The binder in this study covers a patch of RNA 2',3'-cyclic phosphodiesterase where aromatic side chains and histidines lie among several arginines. Much of the patch is built from strands, with loops around them. Nothing here is measured at the bench: both the structures and the effects on binding are computational predictions.

The target sequence: MRLFVALDLDEAARNCAMAAMTMLAERGVGGRLEAREKLHVTLAFLGSVSDDRLADVTKSLHEAAAKCRPFSLDLDSFGAFPNERRPRVLWIGPSQPSAGFDECAVQVQNAYSALGWLLDRKAHPHVTICRLKGSAAVVLPPLAHTAKVEMTGLTLYRSVPAGQTTRYIALQRAPFS

The starting minibinder: MGFDFSPDFLKELKELAKNYGEDEIDEFAVAGLDILYKYTKDDEEIHYFLLNAGEIYKAVVNQ

Computed backbone of the complex, before any changes:
């Protein structure tokens, strides 16, 4: 099964992301816009996970969450991976470092690295809003509508095929301390 | 762990990585994606590669 760990958005944050996607569409940015119900903040992609490892993955979710505290995350700027010159993913996220996110990301990385997952140590808080196929540069405007979202727990998601795209199923929620 | 990249992709990526230093991970990622597109169209595998390019670089250069 294909799994990932995420922070959930509230409705105000989803509205912010939808407004950001409208801004991109109005500027003629090509690509596939993300569906409202799929919006999230990614902490870790776990990839293909065998069924017999689900118990360990779920245990690590709760262990990581127990070492995190609730925090606030700003959604106030656009970004691009790997960069704006040759973007593949456009996102929104905080313009300033988030200590709460960084602390949470470290706990998630530690828990899953102990199980043997390869995770980037430089986690960056982001909400993916557009997926691009080309390599043309993009100029990202200031974000017109911003949000502040309260993060209170981790969610383990399963990504399943749904025609030409995917659908997300929440398997487990683990609250912060 | 994570995504199972094909052995042929990993061989090409290892050769590519010889042209990049640790201060050039974004450039490595762009070039590595051009290779990866030969092996997959999976958005989540591509996104995984983008997010983990630094650790993947270290893994392929260190064996």

The binder meets the target through its N-terminal loop and its second and third helices. Each design is made from, and compared with, the best so far, called the reference.

## Design 1: E44→R and N52→L

In the binder's third helix, E44 forms a salt bridge with target R2 and a hydrogen bond to S159, while N52 hydrogen-bonds to the backbone of target D120. After E44→R and N52→L, does predicted binding go down?

Result: Yes, it goes down sharply. The binder can no longer be placed reliably. Arginine may repel target R2, and leucine's side chain cannot hydrogen-bond, but their effects cannot be separated.

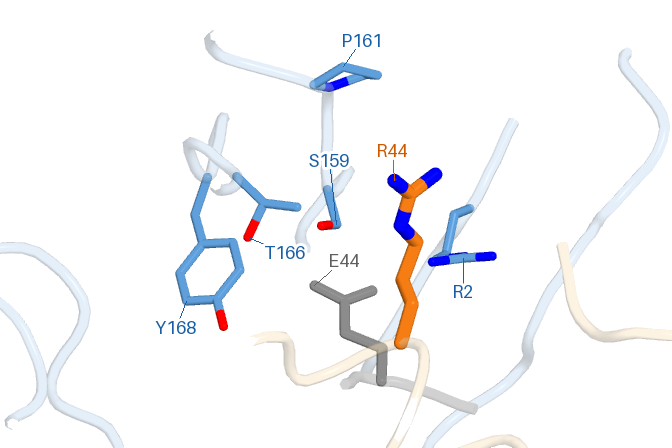
E44→R laid onto the earlier pose near target R2, S159 and Y168, with the old side chain gray, the new one orange and target residues blue. Here and below, any dashes link polar atoms that lie close in one sampled model; the text counts only contacts that most of the models share.

## Design 2: G2→K

Binder G2, in the N-terminal loop, only grazes target L46, G47, S48 and W117. Would G2→K be expected to raise or lower binding?

Result: Neither; it would likely stay level. The lysine just brushes target L118 and finds no charged partner. Nearby contacts are traded, apparently without net benefit.

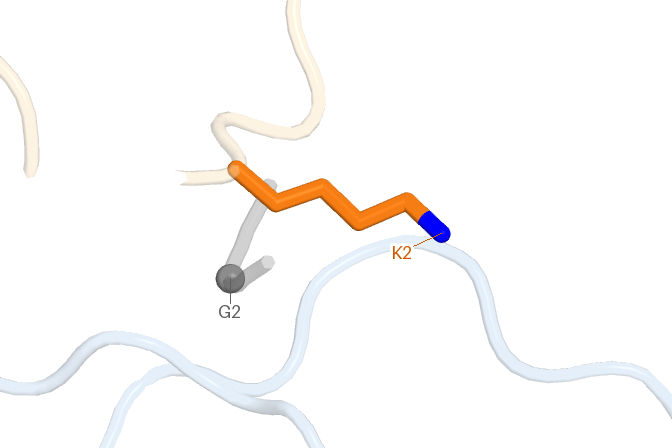
G2→K, with the old binder laid onto the new pose and no target residue close enough to draw.

## Design 3: L51→F and N52→F

Binder L51, in the third helix, nestles against target F45, F81 and H126, next to N52 and its bond to target D120. Is the variant with L51→F and N52→F predicted to bind worse?

Result: Yes, worse. No dependable binding arrangement emerges. Adjacent aromatic rings may crowd the site, or the missing hydrogen bond may matter.

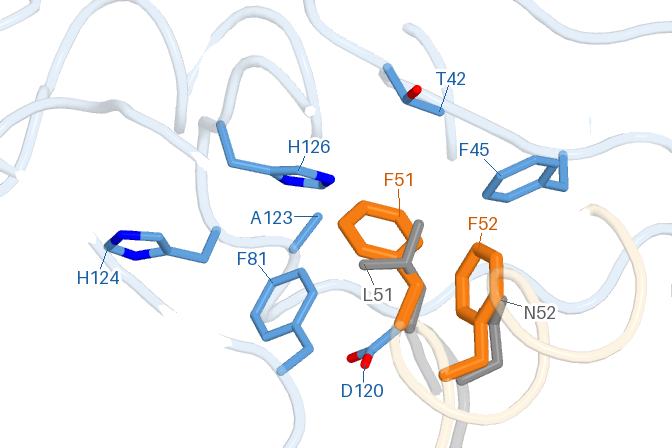
L51→F and N52→F, with target F45, F81, D120 and H126.

## Design 4: G21→K

Binder G21 sits in a loop and makes no lasting contact with the target. After G21→K, does predicted binding go down?

Result: No, it goes up instead, and this design becomes the reference. The lysine also stays clear of the target. Elsewhere, binder G2 and E55 gain backbone hydrogen bonds with target L46 and D120, respectively. The effect is presumably indirect, and the contacts do not reveal its cause.

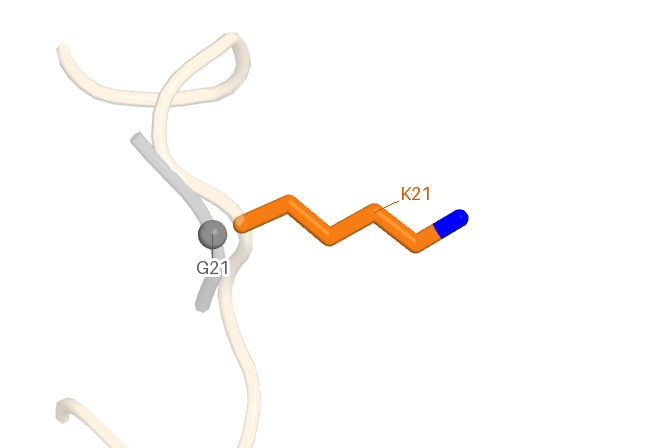
G21→K, with no target residue close enough to draw.

## Design 5: L51→K

In the new reference, binder L51 still lies against target F45, F81 and H126. Would L51→K be expected to raise or lower binding?

Result: Lower it, most likely, and by a lot. The lysine keeps F81 and H126 and forms a salt bridge with target D120, but it leaves F45 and the binder moves. A new ion pair seems poor compensation for leucine's fit among aromatic rings.

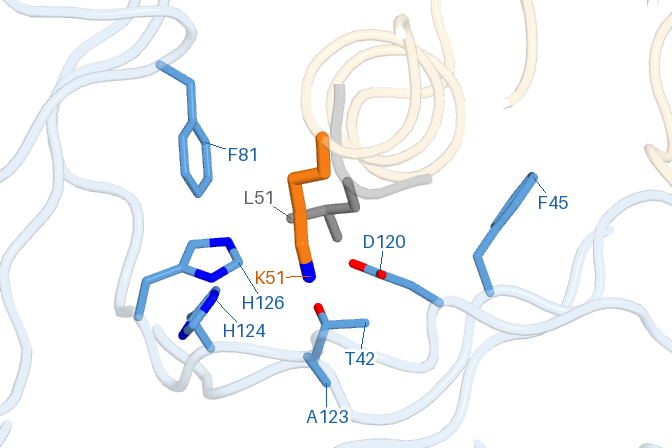
L51→K, with target F45, F81, D120 and H126.

## Design 6: A53→K

Binder A53, in the third helix, has only a glancing contact with target D120. Is the A53→K variant predicted to bind worse?

Result: Yes, much worse, and its position on the target becomes uncertain. So light a contact does not explain this. Perhaps the helix needs a small residue here to fit against the rest of the binder.

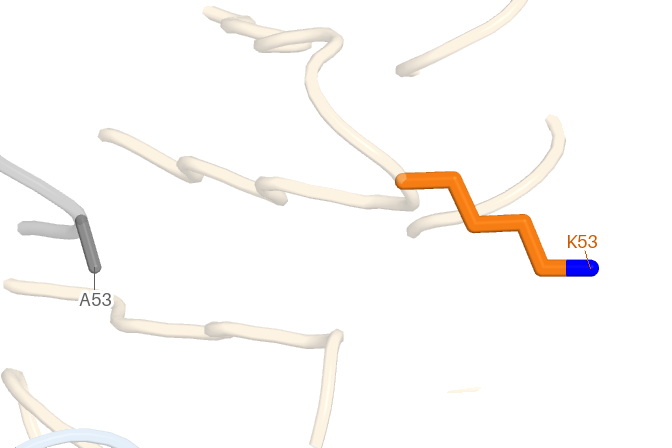
A53→K laid onto the earlier pose, with no target residue close enough to draw.

## Design 7: F49→Y and N52→I

Binder F49, also in the third helix, has no persistent target contact. N52 touches target L119 and hydrogen-bonds to the D120 backbone. After F49→Y and N52→I, does predicted binding go down?

Result: Yes, it goes down. The tyrosine finds no partner, the isoleucine rests against D120 without the hydrogen bond, and the binder settles differently. Losing that bond is a plausible cause, though the tyrosine could contribute.

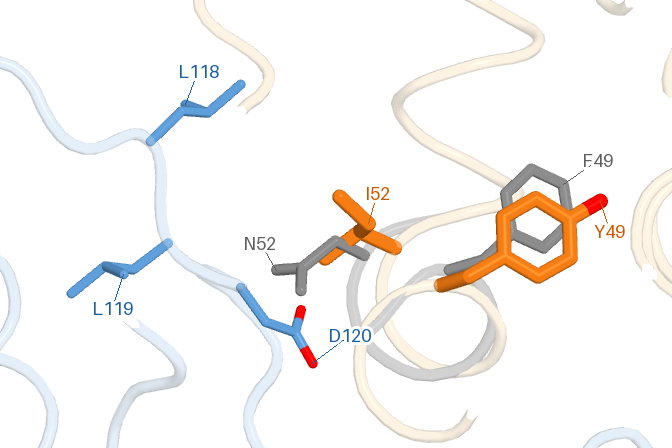
F49→Y and N52→I, with target L118, L119 and D120.

## Design 8: E55→H

Farther along that helix, binder E55 touches target L118 and D120. It makes a backbone hydrogen bond with D120 but also puts negative charge beside it. Would E55→H be expected to raise or lower binding?

Result: Neither; it would likely change little. The histidine keeps only L118, and binder Y48 loses its hydrogen bond to that residue's backbone. Relief from repulsion may offset the lost contacts.

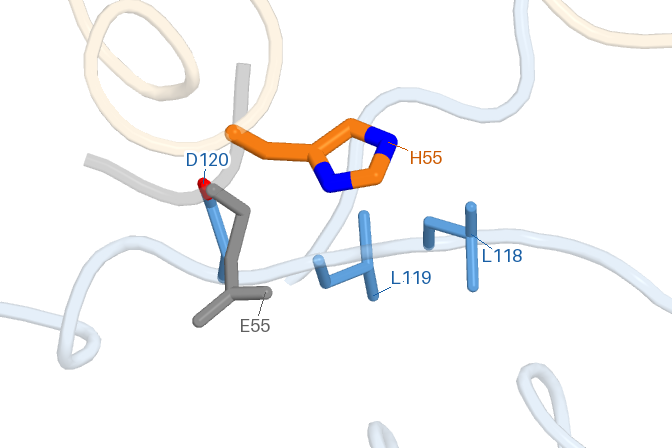
E55→H, with target L118, L119 and D120.

## Design 9: E44→D and L51→Y

Binder E44 contacts target R2, F45 and S159, while L51 meets target F45, F81 and H126. Is the variant with E44→D and L51→Y predicted to bind worse?

Result: Yes, far worse. The shorter aspartate retains only the S159 hydrogen bond. The tyrosine keeps leucine's partners and adds target A123 and a hydrogen bond to the H124 backbone. Lost reach or added bulk could be responsible; either way, extra contacts need not mean a better design.

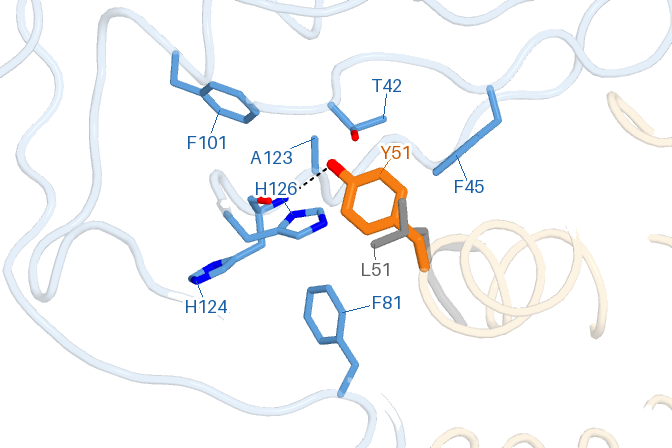
L51→Y, with target F45, F81, A123, H124 and H126.

## Design 10: V30→T and N52→H

Binder V30, in the second helix, leans on target P82 and R86, while N52 engages target L119 and D120. After V30→T and N52→H, does predicted binding go down?

Result: Yes, it falls steeply. The threonine keeps R86 but loses P82, and the histidine only skims target F45 and D120. A hydroxyl may suit the proline surface less than a methyl does, but the lost bond at position 52 is another candidate.

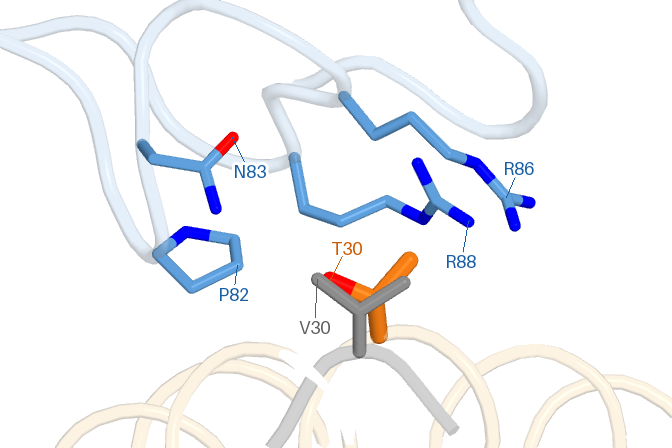
V30→T, with target P82, N83, R86 and R88.

## Design 11: M1→V and E44→P

Binder M1 rests on target W117, and E44 contacts target R2, F45 and S159. Would M1→V with E44→P be expected to raise or lower binding?

Result: Lower it, most likely by a wide margin. The binder is displaced and the valine makes no stable contact. The proline touches target F4 and F45, but it cannot replace glutamate's polar interactions and may distort the helix.

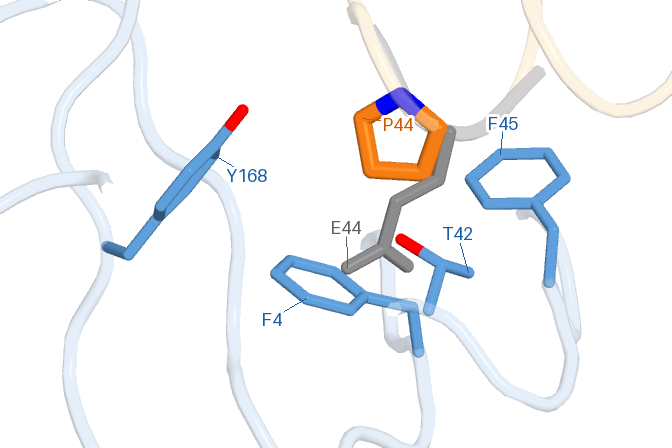
E44→P, with the old binder laid onto the new pose, near target F4, T42, F45 and Y168.

## Design 12: G2→H and L51→K

Binder G2 hydrogen-bonds, backbone to backbone, with target L46 and S48, and L51 sits against target F45, F81 and H126. Is the variant with G2→H and L51→K predicted to bind worse?

Result: Yes, worse. The binder moves, and the histidine touches target W117 and L118 in place of the backbone bonds. The lysine again trades F45 for a salt bridge with D120. Given design 5, it is the likelier cause.

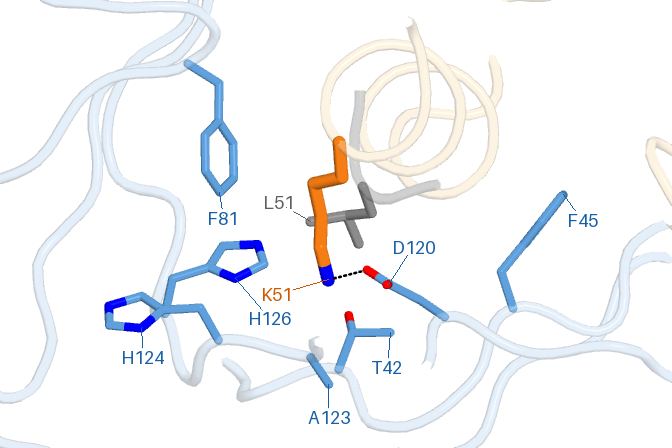
L51→K, with target F45, F81, D120 and H126.

## Design 13: M1→Y and F3→N

In the binder's N-terminal loop, M1 touches target W117, and F3 lies against target R2, F45 and G47. After M1→Y and F3→N, does predicted binding go down?

Result: No, it stays about level. The tyrosine has no regular partner, the asparagine keeps only F45, and the binder repositions. The loop's original side-chain contacts appear dispensable, at least in this combination.

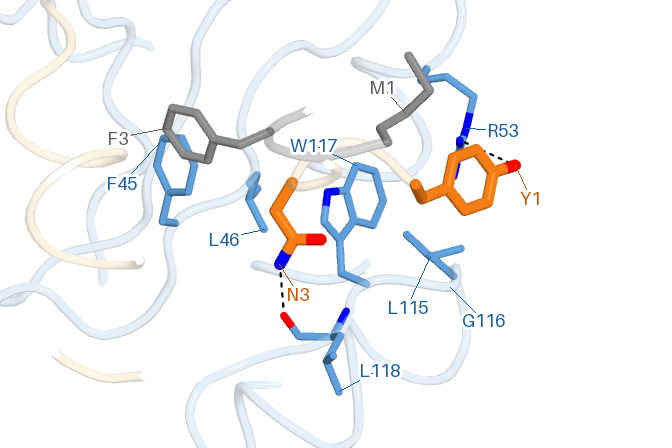
M1→Y and F3→N, with target F45, L46, W117 and L118.

## Design 14: M1→V

This design changes only binder M1, the residue against target W117. Would M1→V be expected to raise or lower binding?

Result: Lower it, most likely. The valine still touches W117, but binder G2 loses its backbone bonds and binder E44 its salt bridge with target R2. Design 13 tolerates similar losses, so the contacts leave this drop unexplained.

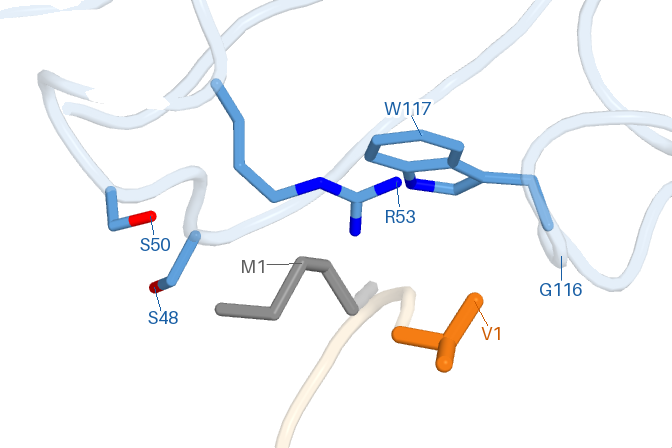
M1→V, with target S48, G116 and W117.

## Design 15: E44→Q

Binder E44 pairs with target R2, touches F45 and hydrogen-bonds to S159. Is the E44→Q variant predicted to bind worse?

Result: No, about equally well. The glutamine lies against target F4 and F45 and hydrogen-bonds to H40, T42 and Y168, while binder E45 takes over the salt bridge with R2. Length and hydrogen bonding may matter more here than negative charge, which also fits the designs carrying aspartate, proline and arginine.

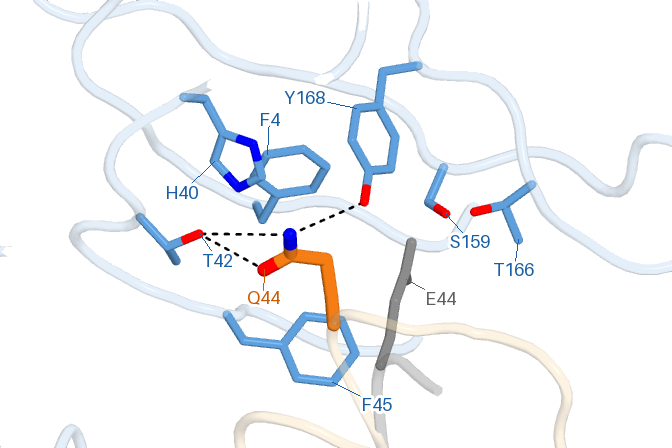
E44→Q, with target F4, H40, T42, F45 and Y168.

## Design 16: D34→V and H47→E

Binder D34, in the second helix, forms a salt bridge with target R88. H47, in the third, touches target F45 and hydrogen-bonds to H126. After D34→V and H47→E, does predicted binding go down?

Result: No, it rises substantially, and this design becomes the reference, keeping G21→K. The binder adjusts its position, and the valine has no sustained target contact. The glutamate reaches target V89, hydrogen-bonds to H126 and T128, and forms a salt bridge with R131, as binder D43 now does too. A carboxylate plausibly suits this polar, positively charged spot, although neither substitution is tested alone.

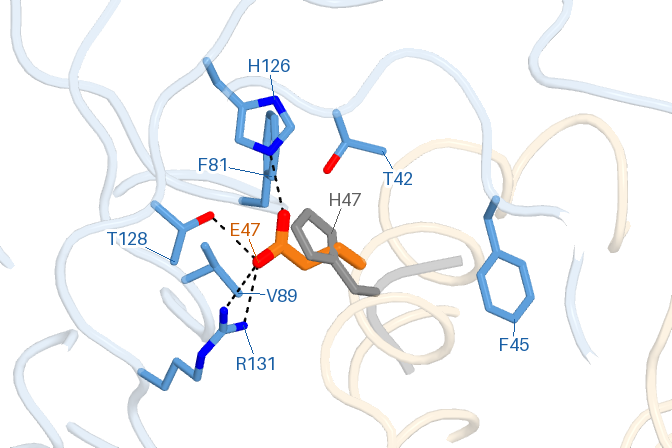
H47→E, with target V89, H126, T128 and R131.

## Design 17: L51→F and N52→I

In this reference, binder L51 lies against target F81 and H124, and N52 touches and hydrogen-bonds to target D120. Would L51→F with N52→I be expected to raise or lower binding?

Result: Lower it, most likely, and considerably. The phenylalanine keeps the same partners, while the isoleucine loses hold of the target. The missing hydrogen bond is the visible loss, but the ring may also fit less well.

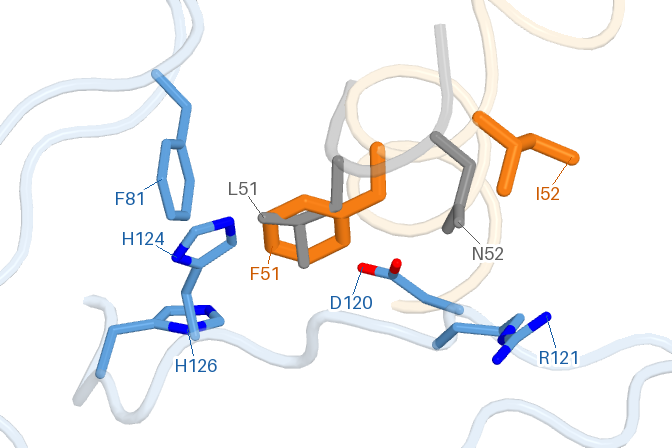
L51→F and N52→I, with target F81, D120 and H124.

## What this target wants from a binder

The best overall is design 16, which carries G21→K, D34→V and H47→E. It is predicted to bind far better than the starting binder, with a confidently modelled interface.

Its sequence: MGFDFSPDFLKELKELAKNYKEDEIDEFAVAGLVILYKYTKDDEEIEYFLLNAGEIYKAVVNQ

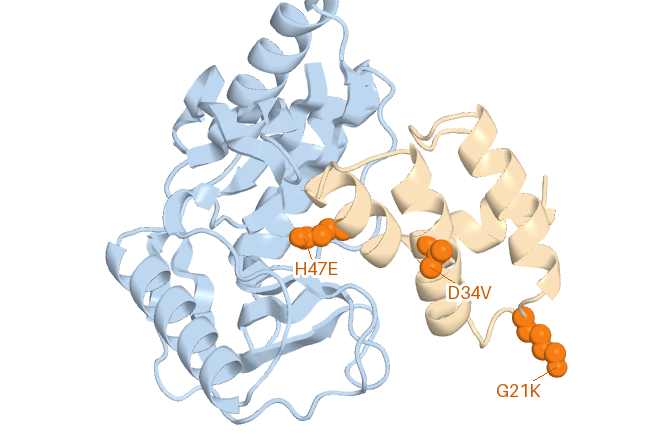
The final complex, with the target pale blue, the binder pale orange and the side chains that differ from the start as orange spheres.

The predictions favor an interface carried by the binder's third helix, with an acidic beginning. Binder D42 and E45 pair with target R2, D43 with target R32 and R131, and E47 with target H126, T128 and R131. Binder position 44 seems to need a long polar side chain, glutamate or glutamine, which can reach target H40 and T42.

Farther along, the models favor hydrophobic contact: binder Y48 against target F45, and L50 and L51 against target F81. Beside them, binder N52 hydrogen-bonds to target D120. On the second helix, binder V30 and L33 cover the target's P82, R86 and R88 region, and the salt bridge from position 34 can be given up when E47 is present. Lysine at binder position 21 is favored despite making no lasting target contact.

The clearest substitutions to avoid are lysine at binder positions 51 and 53, and valine at position 1. Aromatic rings at 51, any tested replacement of N52, threonine at 30, and arginine, aspartate or proline at 44 also appear only in designs predicted to bind worse, though always alongside another substitution.